# Reshaping a minibinder's interface with a bacterial hydrolase

The surface that the binder covers on this bacterial hydrolase is made mostly of loops, with a short helix and small stretches of strand among them. It offers a mixture of aromatic and aliphatic side chains, charged and polar groups, and exposed backbone.

The target sequence is: MSTALIIVDIQNDYFKNGRMELVNPDKAATNAAKVLDWFRQNNKENIFHVQHIAADPALGFFLPDTKGAEIHETVQPLENEIMIIKHFPNSFLETDLESKLKEKGITKVIVVGMMTHMCIDATVRAAVDLGYETTLIEDACATRDMSYEGKTVTAEQVHYAFVSALNGMYCDVKSTEDFLQQN

The starting design, a helical minibinder of 73 residues, is: MVRYEELSPLAQRLARAIKEDGDYIYLYFLVERHPDRIEDLDPLFEFLLDNPEYAGEYRPNIEALYASYRARR

Computed backbone of the complex, before any changes:
Amino acid sequence: MSTALIIVDIQNDYFKNGRMELVNPDKAATNAAKVLDWFRQNNKENIFHVQHIAADPALGFFLPDTKGAEIHETVQPLENEIMIIKHFPNSFLETDLESKLKEKGITKVIVVGMMTHMCIDATVRAAVDLGYETTLIEDACATRDMSYEGKTVTAEQVHYAFVSALNGMYCDVKSTEDFLQQN
Amino acid sequence: MVRYEELSPLAQRLARAIKEDGDYIYLYFLVERHPDRIEDLDPLFEFLLDNPEYAGEYRPNIEALYASYRARR
């Protein structure tokens, strides 16, 4: 059985003093680090760090060669861990993520990261459509407030709306604690 | 000058999303991902840049995106 950890976009621009600070990003990153530590102890060959780099500076964050685009220290990659650079929300789109997963015989993926409603949502749906058994660690994900028609939807509401839409039909949703207890 | 009512339904929706929701990121990925599959958005970009209340704090991002968009067409 071969399971991979996919850490999506836990990068400095989503944190304090970043260009796109999220709500409670440090709590999510701490939980992601716990999952990462488990993989480092139990499945160290199958750790994938996905880093978003803006293809066009008009995005305004994750700009090439900036601190903002660097992976946050809480999940800092080790030299032998796999790095995937992406330019779109879907971590599989125009990247070598799937080819590397296939090369290693991966059939199951564990997803953590940011943002819940964008890169996480896109990546989870793509992984499932490609045939991977997918688990999302929801409290290792973060997002931001959104609005529609001038009405604010809080980050918490955004997060749980997207998590609930994915749970069961697309993927298995777990907390960090549940993941660690079951492994 | 392009007026709001002259914009396509898609362009009107995008203009409102940027004004009300600050959501220039969708426009960014829309034009980056499928530039050959979307309608011509020159009227939208011209409208946004001519109407500061729509672009708001994201005017620099929209200016940069428009330059990119035109260069790739």

All structures and outcomes here are computed, with each verdict resting on a structure prediction model's score for the interface and none on an experiment. Each step makes one substitution in the working design, the best version so far. At the outset, the model cannot place the binder on the target with confidence.

## The binder's second helix

The first step is Y28M, which comes out behind in the prediction. Methionine replaces the binder's aromatic ring and hydroxyl with a flexible, nonpolar chain. Neither version has a reliable placement on the target, so contacts cannot explain the difference. Y28 stays.

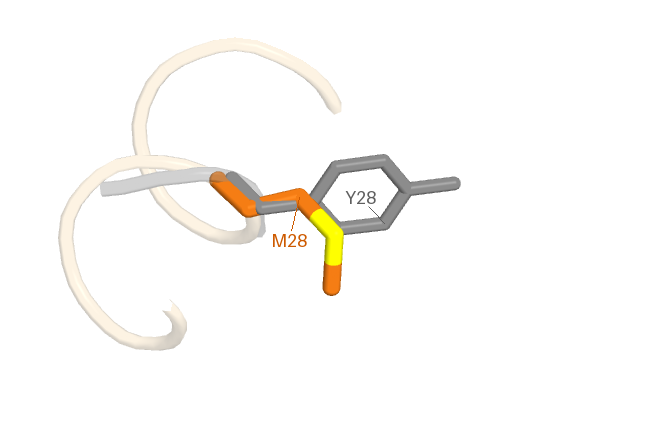
Y28M is shown with the old binder laid onto the new pose, the old side chain in gray and the new in orange; target residues, blue in the close-ups, are too distant to be drawn here. Dashes in these pictures mark polar contacts in a single prediction; the description keeps to bonds found in a majority of the models.

Farther along the same helix, R33V leaves the score about level. A long, positively charged side chain becomes a short, branched one, but the docking is uncertain both before and after, so the step says little about what this position prefers. The working design keeps R33.

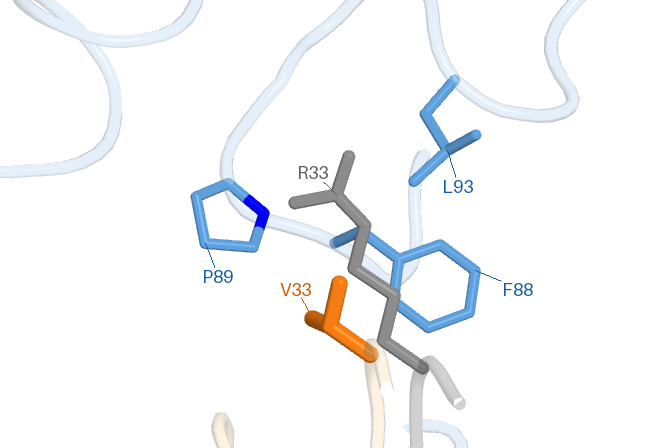
R33V is shown with target residues F88, P89 and L93.

## The target's short helix and the loop around F88

On the binder's fourth helix, A64I is predicted to boost binding. The model now finds a confident arrangement, in which I64 rests against P57 and A58 of the target's short helix. Isoleucine reaches farther than alanine, and it plausibly gives these small, nonpolar residues a surface to settle against. A64I is carried forward.

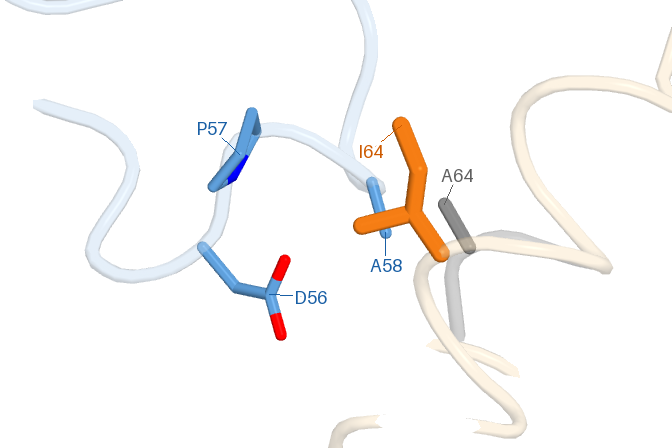
A64I is shown with target residues D56, P57 and A58.

Back on the second helix, E32L is superior by the score. The old glutamate lies close to the target's D56, putting negative charges together, whereas leucine leans on the target's F88. Relief of repulsion and a new hydrophobic contact are both likely contributors.

Elsewhere, the binder's Y28 gains a hydrogen bond to the backbone of target A55, its E20 is no longer near the like charge of target E149, and its F29 loses contact with target L59. One substitution can thus adjust contacts well beyond its own site. L32 joins the working design.

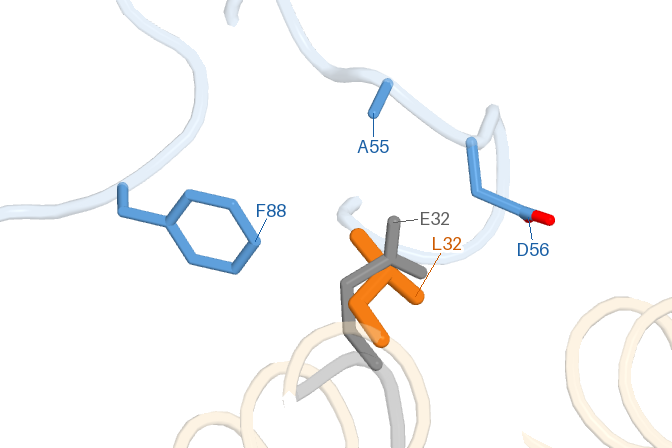
E32L is shown with target residues A55, D56 and F88.

The next step, I64L, makes no appreciable difference to the prediction. Leucine covers target P57 and A58 just as isoleucine does, which suggests that nonpolar bulk matters more here than where the side chain branches. I64 is retained.

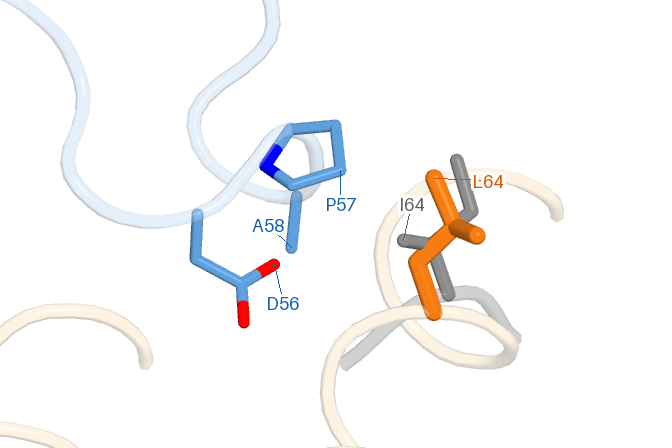
I64L is shown with target residues D56, P57 and A58.

## Polar contacts around the target's S147 and D56

In the binder's first helix, D21Y comes out far behind in the prediction. The aspartate hydrogen-bonds to target S147 and to the backbone of E149 and G150, while nestling against S147 and Y148. Tyrosine keeps no consistent contact with the target. A compact carboxylate is well suited to accepting hydrogen bonds from closely spaced hydroxyl and backbone NH groups, and a bulky ring probably cannot reproduce that fit.

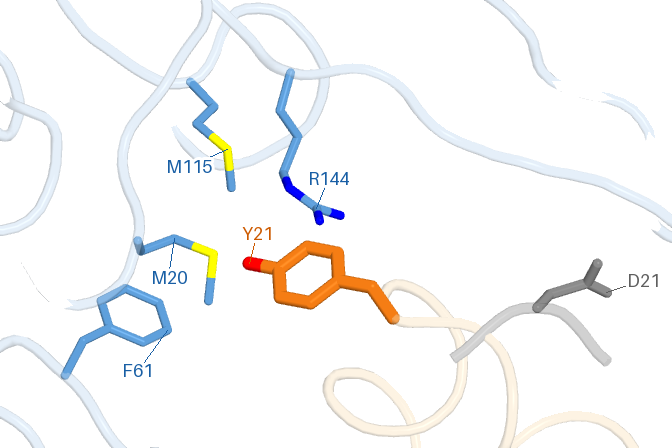
D21Y is shown with the old binder laid onto the new pose, alongside target residues M20, F61, M115 and R144.

At the same position, D21P is inferior by the score. Proline only grazes target R144 and S147, and the aspartate's hydrogen bonds are gone. Since a small replacement and a large one both fall short, the lost polar network is a likelier shared cause than size alone. D21 remains.

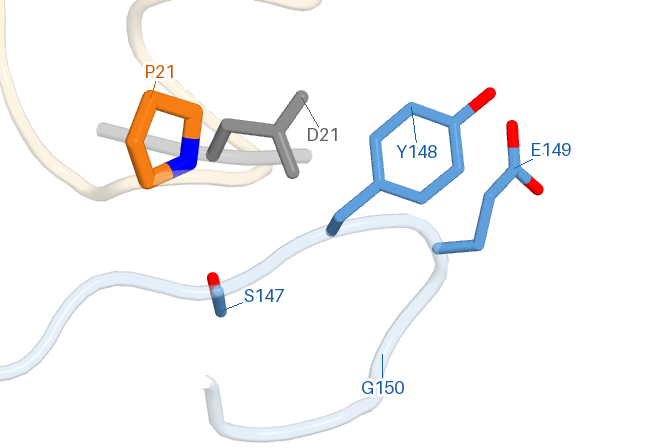
D21P is shown with target residues S147, Y148, E149 and G150.

S68M, on the fourth helix, is predicted to diminish binding sharply. Serine's hydroxyl forms a hydrogen bond with target D56, and with methionine the model no longer settles on a reliable complex. The longer chain cannot supply that bond and may also crowd the site, though the uncertain structure cannot confirm this. The working design keeps S68.

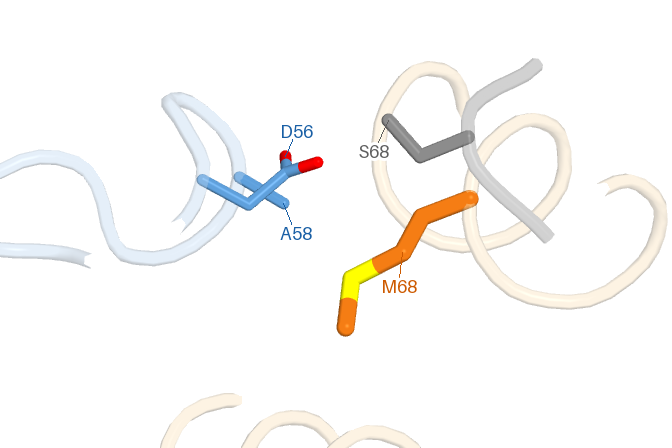
S68M is shown with target residues D56 and A58.

## The backbone of the target's A58

With Y24I, on the second helix, the score is essentially unchanged. Tyrosine lies against target A58 and hydrogen-bonds to its backbone, while isoleucine has no lasting contact with the target. Meanwhile, the binder's R16 gains a salt bridge with target E149, and its E20 comes near that same negative charge. The gains and losses may cancel, or the tyrosine's contacts may be worth little overall. The substitution is not adopted.

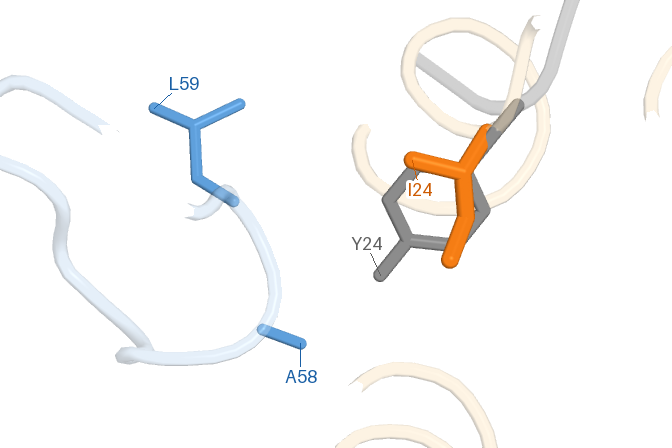
Y24I is shown with target residues A58 and L59.

On the fourth helix, N61Q roughly ties with the working design. Asparagine hydrogen-bonds to the backbone of target A58; glutamine, longer by a methylene group, simply rests against that residue. The bond from binder Y28 to the backbone of target A55 also disappears. Neither bond appears indispensable in this setting, but with no gain from the exchange, N61 stays.

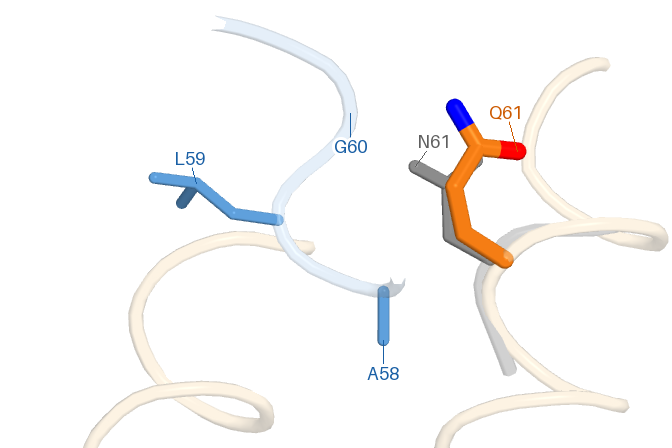
N61Q is shown with target residues A58, L59 and G60.

## The middle of the binder's second helix

F29P is far inferior by the score. Phenylalanine sits against target H52, F88 and P89, a cluster of rings that suits an aromatic partner. With proline, the binder's placement becomes uncertain. Proline offers much less surface and lacks the backbone NH that sustains a helix, so lost packing and a distorted helix are both possible causes. F29 is kept.

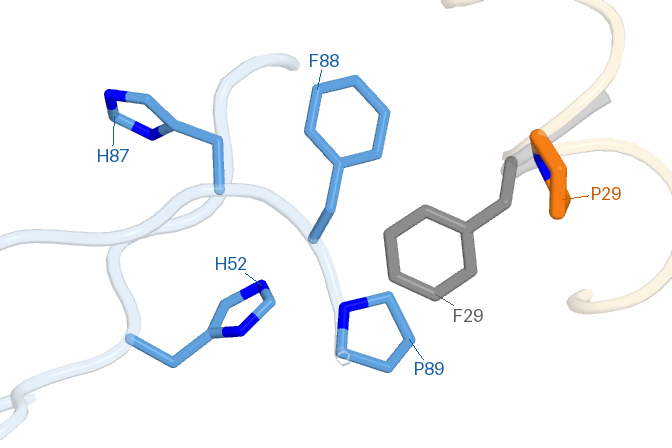
F29P is shown with the variant laid onto the earlier design's pose, alongside target residues H52, H87, F88 and P89.

Next door, Y28K falls far behind in the prediction. In the working design, tyrosine lies across target D56, A58 and L59 and hydrogen-bonds to the backbone of A55 and D56. The lysine variant cannot be docked with confidence. A positive charge might look attractive near D56, but it apparently cannot replace a broad ring carrying a well-placed hydroxyl. Y28 stays.

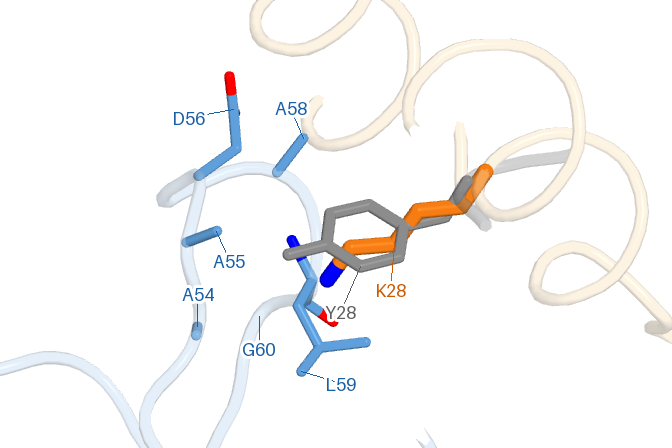
Y28K is shown with the variant laid onto the earlier design's pose, alongside target residues A54, A55, D56, A58, L59 and G60.

## Nonpolar contacts at the target's A58 and M118

On the fourth helix, L65I is predicted to diminish binding. Both side chains touch target A58, and the variant even adds contacts, from binder Y24 and F29 to target L59 and from binder L32 to target A55. The contacts therefore do not explain the result. Isoleucine branches closer to the backbone and is generally less comfortable in a helix, which may play a part. L65 is retained.

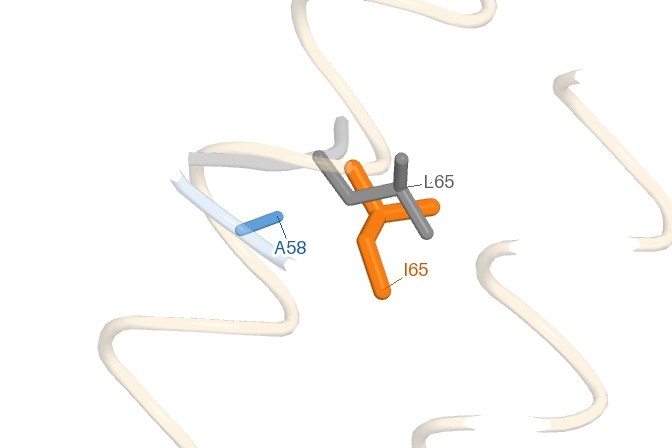
L65I is shown with target residue A58.

The reverse exchange on the second helix, I25L, comes out ahead in the prediction. Isoleucine contacts target F61 and M118, whereas leucine keeps only M118, and binder Y28 loses its hydrogen bond to the backbone of target A55. These losses offer no obvious reason for a gain. Leucine may sit more easily in the helix or fit M118 more closely, but that is conjecture. I25L is carried forward.

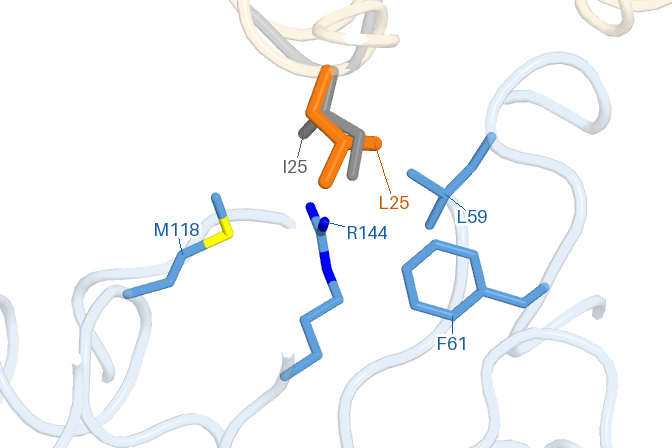
I25L is shown with target residues L59, F61, M118 and R144.

Beside it, Y24F is superior by the score. At this stage the tyrosine's contact with the target is a hydrogen bond to the backbone of A58. Phenylalanine, which lacks the hydroxyl, instead lays its ring against that residue. Removing the hydroxyl may let the ring settle without the cost of pulling a polar group out of water. Since isoleucine at this position makes no steady contact and brings no gain, the ring's shape or reach seems to matter as well as its hydrophobicity. F24 enters the working design.

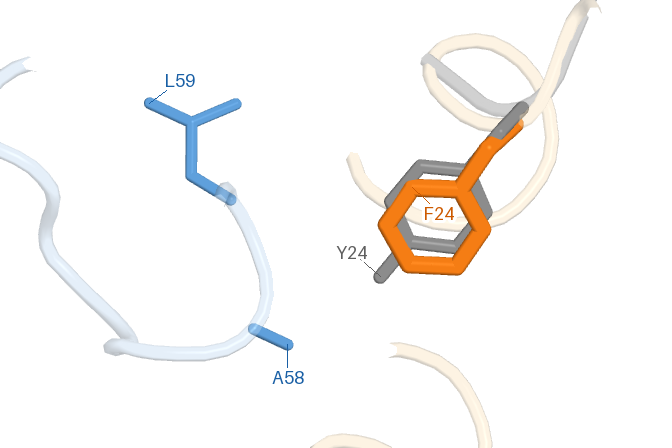
Y24F is shown with target residues A58 and L59.

## Between the target's F88 and D56

L32R comes out behind in the prediction. Arginine still lies against target F88, as leucine does, but forms no salt bridge with target D56. Both glutamate and arginine fare worse than leucine here, which suggests that the site favors an uncharged, hydrophobic side chain over a charge of either sign. L32 stays.

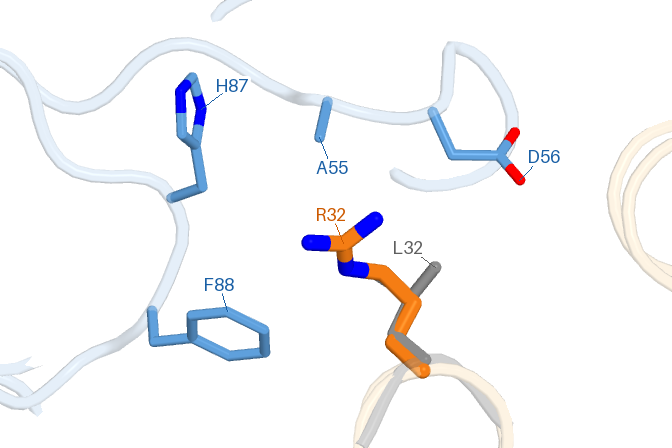
L32R is shown with target residues A55, D56, H87 and F88.

One helical turn away, Y28H is predicted to diminish binding greatly. Histidine keeps contact with target A58 and L59, but loses both the packing against D56 and the hydrogen bond to its backbone. A new contact between binder F29 and target L59 does not compensate. The smaller ring probably cannot span the distance that tyrosine does, and methionine and lysine likewise lack tyrosine's combination of a flat ring and a distant hydroxyl. Y28 is retained.

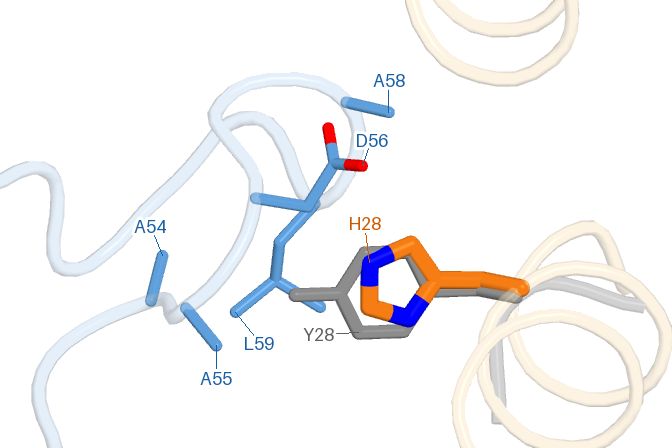
Y28H is shown with target residues A54, A55, D56, A58 and L59.

## The whole interface

The best design overall carries Y24F/I25L/E32L/A64I. It comes out far ahead of the starting design in the prediction, and its interface is modelled with confidence.

Its sequence is: MVRYEELSPLAQRLARAIKEDGDFLYLYFLVLRHPDRIEDLDPLFEFLLDNPEYAGEYRPNIEILYASYRARR

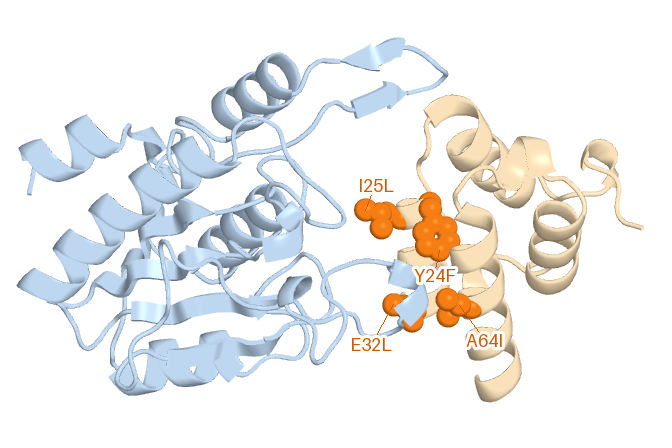
The final complex is shown with the target in pale blue, the binder in pale orange, and the side chains that differ from the start as orange spheres.

The predictions favor a binder whose second helix presents a largely hydrophobic face: phenylalanine at 24 against target A58, leucine at 25 against M118, phenylalanine at 29 against F88 and P89, and leucine at 32 against F88. Within that face they favor tyrosine at 28, which covers target A58 and L59 while reaching the backbone of D56. The binder's R33 also rests on target F88 and L93, though its value in this pose is untested.

On the fourth helix, they favor isoleucine or leucine at 64 over target P57 and A58, and leucine at 65, while position 61 accepts asparagine or glutamine. Small polar side chains complete the interface, with aspartate at 21 engaging the target's S147 to G150 segment and serine at 68 bonding to target D56.

By the same predictions, a designer should avoid giving up the hydrogen bonding at 21 and 68, replacing the tyrosine at 28, or introducing proline at 29, a charge at 32 or isoleucine at 25 or 65.